Researcher: The target is a GNAT family N-acetyltransferase from Microbacteriaceae: MQAKSWGELTTDELYSFVKLRTDVFFVEQKVDEEELDNRDQEPGTRHYWITDATGCAAYIRVLVNDQPEHLDARHIIGRVVVRADRRGEGLAQLLLAQALIDFAGHAMVLHAQVYVAPLYAKFGFVEFGEPFDEATIMHIGMYRQADS

The starting design is a 76-residue minibinder: NLSKKEKQHERRLRYLKVYQPVVAKRSAVHRIIKALEAKVKAGKASKEDKKLLKEKRKEKAGLEKLADFVIALIFQ

This is the structural model for those sequences.
Amino acid sequence: MQAKSWGELTTDELYSFVKLRTDVFFVEQKVDEEELDNRDQEPGTRHYWITDATGCAAYIRVLVNDQPEHLDARHIIGRVVVRADRRGEGLAQLLLAQALIDFAGHAMVLHAQVYVAPLYAKFGFVEFGEPFDEATIMHIGMYRQADS
Amino acid sequence: NLSKKEKQHERRLRYLKVYQPVVAKRSAVHRIIKALEAKVKAGKASKEDKKLLKEKRKEKAGLEKLADFVIALIFQ
């Protein structure tokens, strides 16, 4: 497992997780929103991923906003993705555990696909707001308070 | 002379080192399950294959419960 900011990435590492993100979101899920949103290179952004013999197997991103997204949460988990042949193995949960340890002092928010919400609940995320359509898939906002 | 928060952080990293092998074992069992399910779908699974599939599904469920327990230990 790797955890890096933009300035720490090699070009091969960057290419490998961007390939996974675009393969899943553009090719598989047909997302019609910008995948490369100019936030990957922000100094506060953290990239978490796992590699195997074929490339990037799983990835998540943590962004930091200047203003809270919901309640006190300035940190956003997003781009949660697992390569199709590696799904159901707990790889996203491993990345999520590492990110939550690293950001324990900070409240966090994410947009969960509704049927995946129970997974995030095991990590202390609580649903908020109404379900919404994001990239043709139903989502719900989820919030986790900072550890004390 | 680590602060209370620094000691908690180090403890969580130690539990993460326990969590990682649990995920790796779950991953290995899941791949065995997928291979056996493919045999069943193709009509090539033996009686022994079907028995092993049932056993591996039980094993994966137990590993999932263990993983949940370790997560609760990390973030309590």
């Amino acid at each position: 497992m790797q955890a890096k900011s933009w300035g720490e990435l090699t070009t091969d590492e960057l290419y490998s997780f961007v390939k996974l993100r675009t393969d899943v979101f553009f090719v598989e899920q047909k997302v019609d929103e910008e995948e490369l949103d100019n936030r990957d290179q922000e100094p506060g952004t953290r990239h978490y991923w796992i590699t195997d013999a074929t490339g990037c197997a799983a990835y998540i991103r943590v962004l930091v906003n200047d203003q809270p997204e919901h309640l006190d949460a300035r940190h956003i988990i997003g781009r949660v993705v697992v390569r199709a042949d590696r799904r159901g193995e707990g790889l996203a949960q491993l990345l999520l555990a590492q990110a939550l340890i690293d950001f324990a002092g900070h409240a966090m928010v994410l947009h969960a696909q509704v049927y995946v919400a129970p997974l995030y609940a095991k990590f202390g995320f609580v649903e908020f707001g109404e379900p919404f359509d994001e990239a043709t898939i139903m989502h719900i906002g989820m919030y986790r308070q900072a550890d004390s | 002379n680590l602060s209370k928060k620094e000691k908690q952080h180090e403890r969580r990293l130690r539990y993460l080192k326990v969590y990682q092998p649990v995920v790796a074992k779950r991953s290995a069992v899941h791949r065995i399950i997928k291979a056996l399910e493919a045999k069943v779908k193709a009509g090539k699974a033996s009686k022994e294959d079907k028995k092993l599939l049932k056993e591996k599904r039980k094993e994966k469920a137990g590993l999932e419960k263990l993983a949940d327990f370790v997560i609760a230990l990390i973030f309590q």

Where do they meet?

Modeller: The binder's two helices lie against the target helix carrying Leu94, Ala97 and Ile101, the preceding loop around Glu89, and nearby Lys122 and Phe123. Residues numbered above 76, along with Met1, are the target's; the others we discuss are the binder's. All structures and effects here are computed predictions, untested by experiment.

Researcher: The first trial is H30N. In the binder's first helix, His30 hydrogen-bonds to the Arg87 backbone and touches Gly88 and Glu89. What happens?

Modeller: The predicted effect is neutral, so His30 stays. Asn30 hydrogen-bonds to Glu89 instead, while Arg31 loses its salt bridge there, plausibly an even exchange.

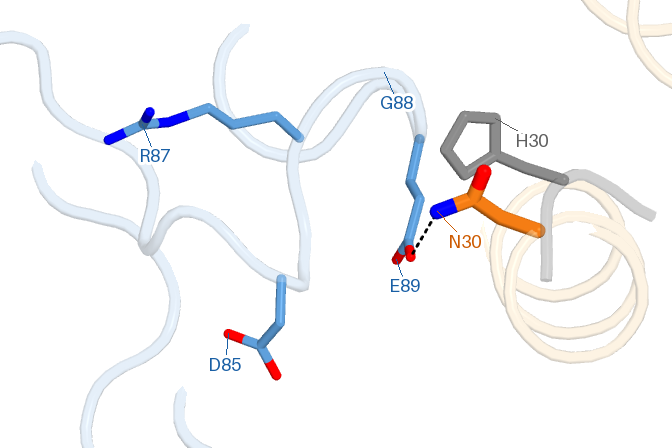
H30N near target Arg87, Gly88 and Glu89, with the old side chain gray, the new one orange and target residues blue. Throughout, dashed lines are the polar contacts of just the one model drawn; the description keeps to bonds found in a majority of the models.

Researcher: What about K25A/R26M? Lys25 has no lasting target contact, and Arg26 rests against Glu89.

Modeller: The predicted effect is positive, and both replacements carry forward. Ala25 stays clear of the target, Met26 only grazes Glu89 and Gly90, and Arg31 loses its salt bridge. These contacts don't explain the gain.

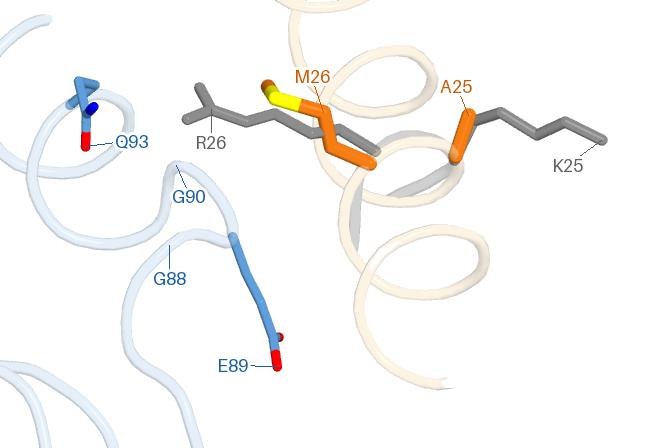
K25A/R26M with target Gly88, Glu89, Gly90 and Gln93.

Researcher: In the second helix, Phe75 nestles against Ala97, Leu100, Ile101 and Phe123. How does F75D fare?

Modeller: Against the best design so far, the predicted effect is strongly negative. Asp75 leaves that patch and just brushes Lys122 and Gly124. A small, charged group probably cannot substitute for a ring on such a hydrophobic surface.

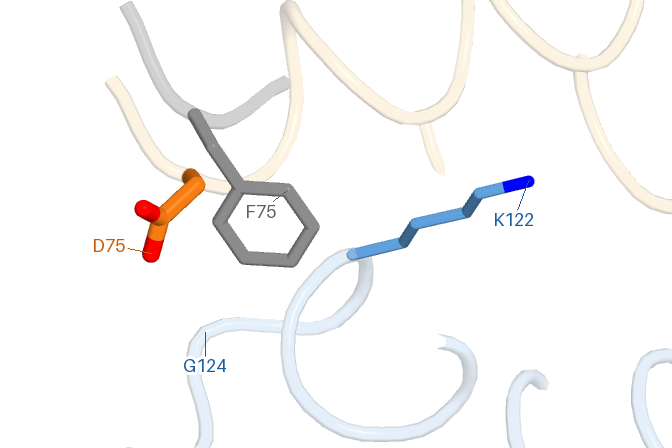
F75D near target Lys122 and Gly124, with the old binder laid onto the new pose.

Researcher: And Q8H/Q20W? Gln8 skims Ser148, and Gln20 lies against Leu94.

Modeller: The pair is dropped, with a negative predicted effect. His8 has no stable contact, while Trp20 keeps Leu94 and reaches Met1. The extra bulk may fit poorly, but either replacement could be responsible.

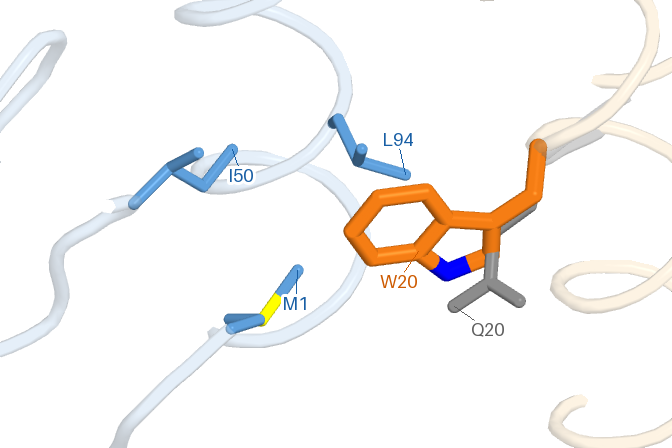
Q20W with target Met1 and Leu94.

Researcher: Tyr19 touches Gln93 and Leu94 on the target helix. What does Y19L do?

Modeller: Its predicted effect is positive, and it joins the best design so far. Leu19 keeps Leu94, Gln20 moves off it, and the binder's Ile71 now meets Gln93. A smaller aliphatic side chain may let the helices settle together more comfortably.

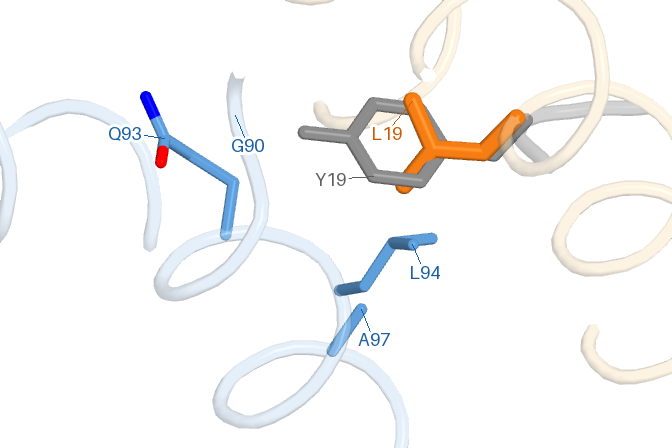
Y19L with target Gly90, Gln93, Leu94 and Ala97.

Researcher: Consider L16V/V23A. Leu16 contacts Gln98 and Ile101, and Val23 contacts Gly90 and Leu94.

Modeller: A large negative effect is predicted. Val16 retains only Ile101, and Ala23 merely grazes Glu89. Shortening both side chains likely loosens the packing along the target helix, though their shares are unknown.

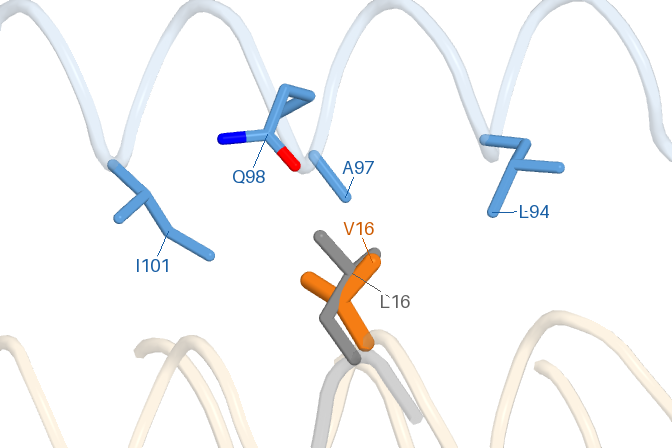
L16V with target Leu94, Ala97, Gln98 and Ile101.

Researcher: What of L13D/I71W? Leu13 lightly touches Gln98 and Ile101, while Ile71 sits against Gln93 and Phe123.

Modeller: The predicted effect is sharply negative. Asp13 brushes Ile101, and Trp71 keeps the same partners. The cost could come from a charge beside a hydrophobic residue, crowding by tryptophan, or both.

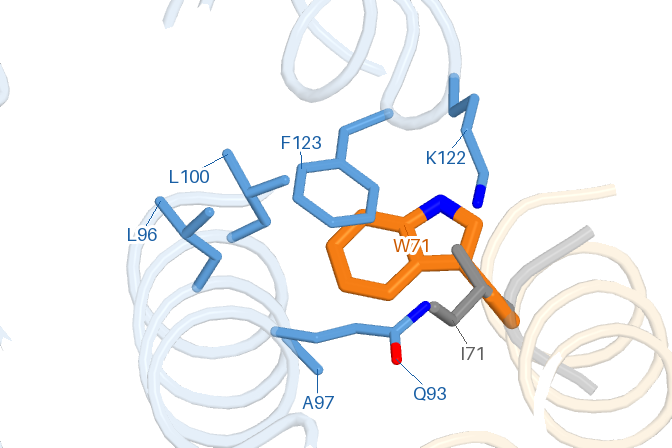
I71W with target Gln93, Ala97, Lys122 and Phe123.

Researcher: Ile74 leans on Ile101. How about I74Y?

Modeller: For this trial the predicted effect is very negative. Tyr74 holds no steady contact, and gains elsewhere, including a backbone hydrogen bond between Phe75 and Arg144, don't compensate. The fit of isoleucine against Ile101 seems to matter.

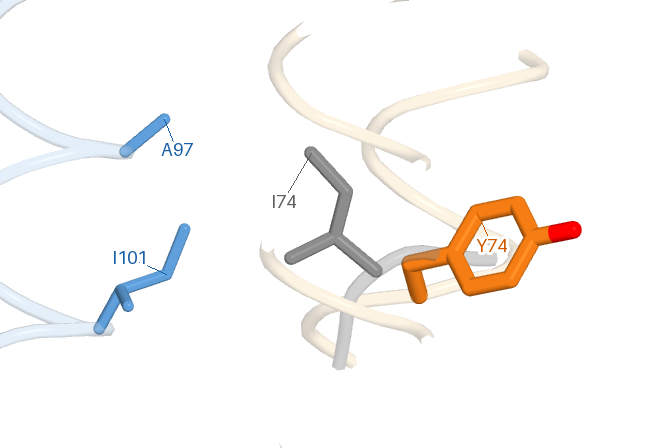
I74Y with target Ala97 and Ile101.

Researcher: Take L16V/F75Y, with Leu16 on Gln98 and Ile101, and Phe75 on its hydrophobic patch.

Modeller: The predicted effect is strongly negative. Val16 trades Gln98 for Ala97, while Tyr75 keeps the patch and hydrogen-bonds to the Ala97 backbone. Burying a hydroxyl may be costly, but valine is also suspect, since both pairs containing it do poorly.

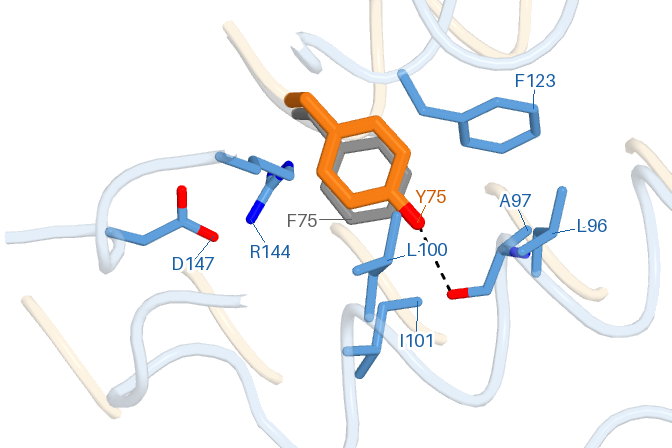
F75Y with target Ala97, Leu100, Ile101 and Phe123.

Researcher: And P21K/H30N? Pro21 has no regular target contact, and His30 bonds to the Arg87 backbone and touches Glu89.

Modeller: Both are kept, as the predicted effect is positive. Lys21 stays off the target, Asn30 hydrogen-bonds to Glu89, and Ser27 and Lys34 gain hydrogen bonds to Arg86 and the Asp85 backbone, respectively. Removing a proline may steady the first helix. H30N alone was neutral, but in an earlier design, so the credit remains uncertain.

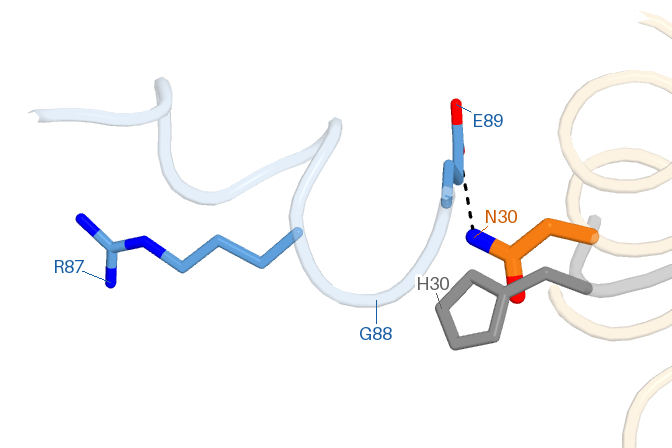
H30N with target Arg87, Gly88 and Glu89.

Researcher: In H9K/G62N, His9 starts out grazing Ile101, and Gly62 has no consistent partner. What follows?

Modeller: The predicted effect is neutral, and neither is kept. Lys9 and Leu13 settle against Ile101, while Asn62 stays clear. Added contact at this edge seems to offer little.

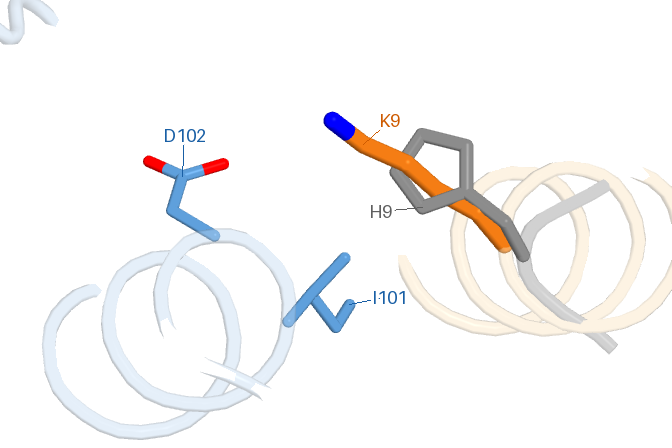
H9K with target Ile101 and Asp102.

Researcher: What if H9F puts phenylalanine where His9 brushes Ile101?

Modeller: Essentially no change is predicted, so His9 remains. Phe9 rests on Ile101 as lysine did, suggesting a tolerant, peripheral position.

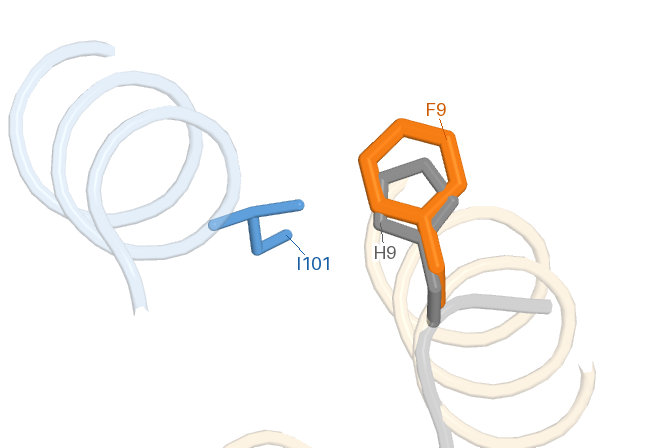
H9F with target Ile101.

Researcher: How does I74P affect the contact between Ile74 and Ile101?

Modeller: The predicted effect is negative. Pro74 loses that contact, as tyrosine did, and Leu16 slips off Gln98. The shared loss is a likely cause, and proline may also distort the helix end.

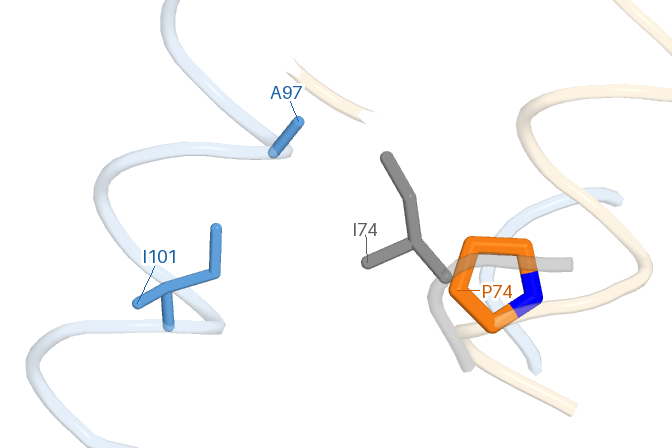
I74P with target Ala97 and Ile101.

Researcher: What about R12K/S27H? Arg12 touches Ile101 and forms a salt bridge with Asp147, close to the like-charged Arg144. Ser27 hydrogen-bonds to Arg86 and Glu89.

Modeller: With a neutral predicted effect, the best design so far stands. Lys12 preserves the salt bridge and Ile101 contact, and His27 keeps the hydrogen bonds while adding packing. The replacements probably do much the same jobs.

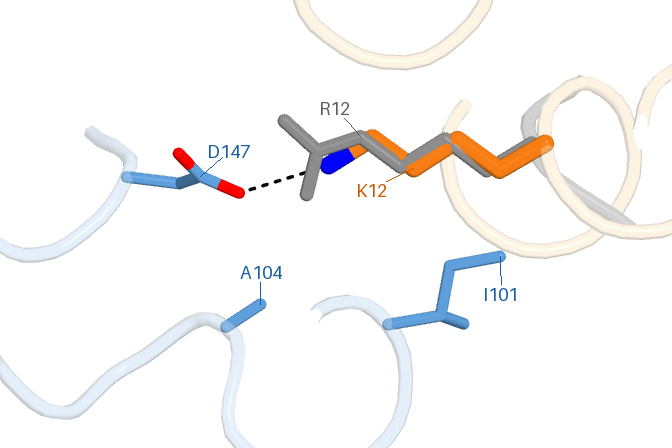
R12K with target Ile101, Ala104 and Asp147.

Researcher: And L16I, where Leu16 meets Gln98 and Ile101?

Modeller: The predicted effect is neutral, leaving leucine in place. Ile16 keeps those partners and adds Leu94 and Ala97. Similar hydrophobic volume apparently serves equally well.

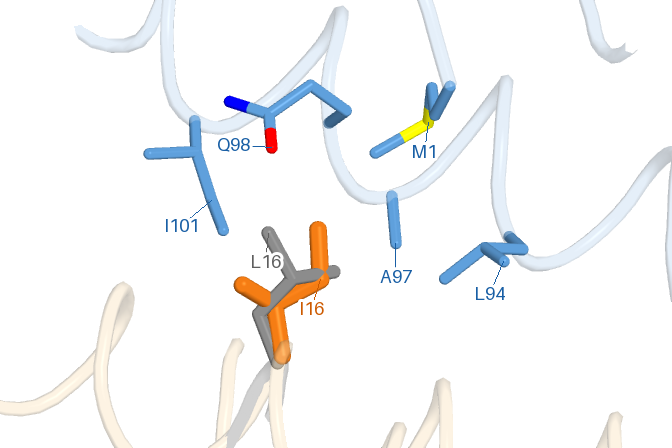
L16I with target Leu94, Ala97, Gln98 and Ile101.

Researcher: Consider V23Y/F75I. Val23 lies on Gly90 and Leu94, and Phe75 spans Ala97, Leu100, Ile101 and Phe123.

Modeller: A negative effect is predicted. Tyr23 extends to Glu89 and Gln93, Ser27 loses its bond to Arg86, and Ile75 holds only Phe123. Uncovering the hydrophobic patch is a plausible cause, though tyrosine may contribute.

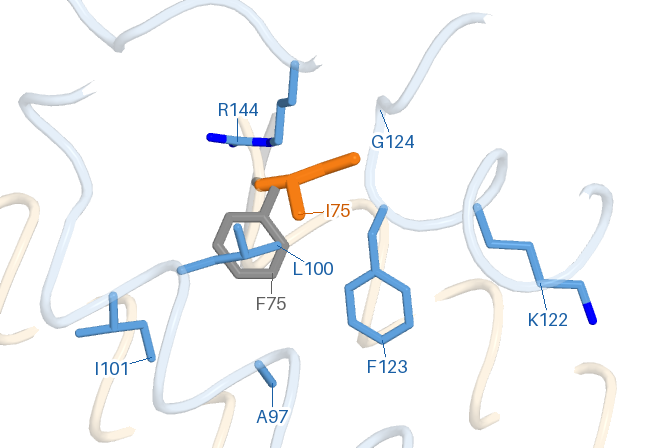
F75I with target Ala97, Leu100, Ile101 and Phe123.

Researcher: What does L16F/I71V do? Leu16 touches Gln98 and Ile101, and Ile71 touches Gln93 and Phe123.

Modeller: Its predicted effect is neutral, so it is not adopted. Phe16 additionally reaches Met1, Leu94 and Ala97, while Val71 lets go of Gln93. Both may be tolerated, or a gain may offset a loss.

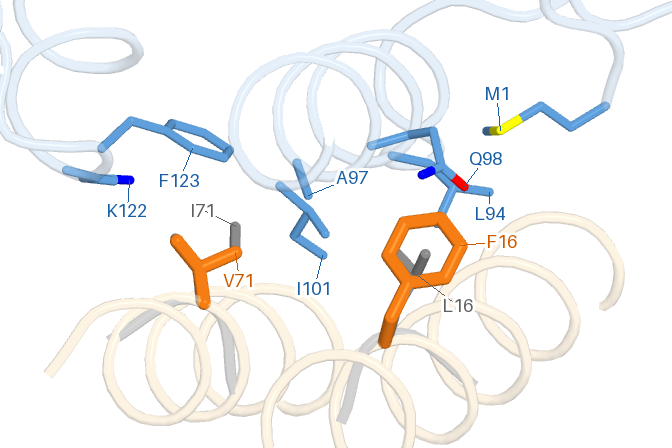
L16F/I71V with target Met1, Leu94, Ala97, Gln98, Ile101 and Phe123.

Researcher: Which design is best overall?

Modeller: The one carrying Y19L/P21K/K25A/R26M/H30N. Its interface is confidently modelled, and the predicted effect relative to the start is strongly positive. Its sequence is: NLSKKEKQHERRLRYLKVLQKVVAAMSAVNRIIKALEAKVKAGKASKEDKKLLKEKRKEKAGLEKLADFVIALIFQ

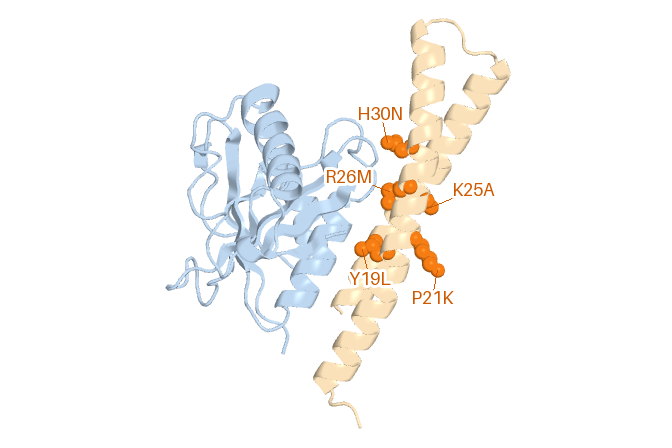
The final complex, with the target pale blue, the binder pale orange and side chains that differ from the start as orange spheres.

Researcher: What does this target want from a binder?

Modeller: The predictions favor well-fitted hydrophobic side chains along the target helix: Phe75 over Ala97, Leu100, Ile101 and Phe123, Ile74 against Ile101, and leucine rather than tyrosine at 19 against Leu94. Position 16 takes leucine or isoleucine, and perhaps phenylalanine. Evidence from paired replacements also supports modest aliphatic residues at 23 and 71.

Around that core, the preferred design offers a positive charge at 12 for Asp147 and hydrogen-bonding groups at 27, 30 and 34 for the loop from Asp85 to Glu89. Untouched throughout, Lys60 bonds to the Gly88 backbone and Asp68 pairs with Lys122.

The predictions argue against aspartate at 75 and tyrosine or proline at 74. Less certainly, they discourage valine at 16, tyrosine or isoleucine at 75, tryptophan at 20 or 71, aspartate at 13 and proline within the first helix. Extra contacts alone do not reliably improve predicted binding.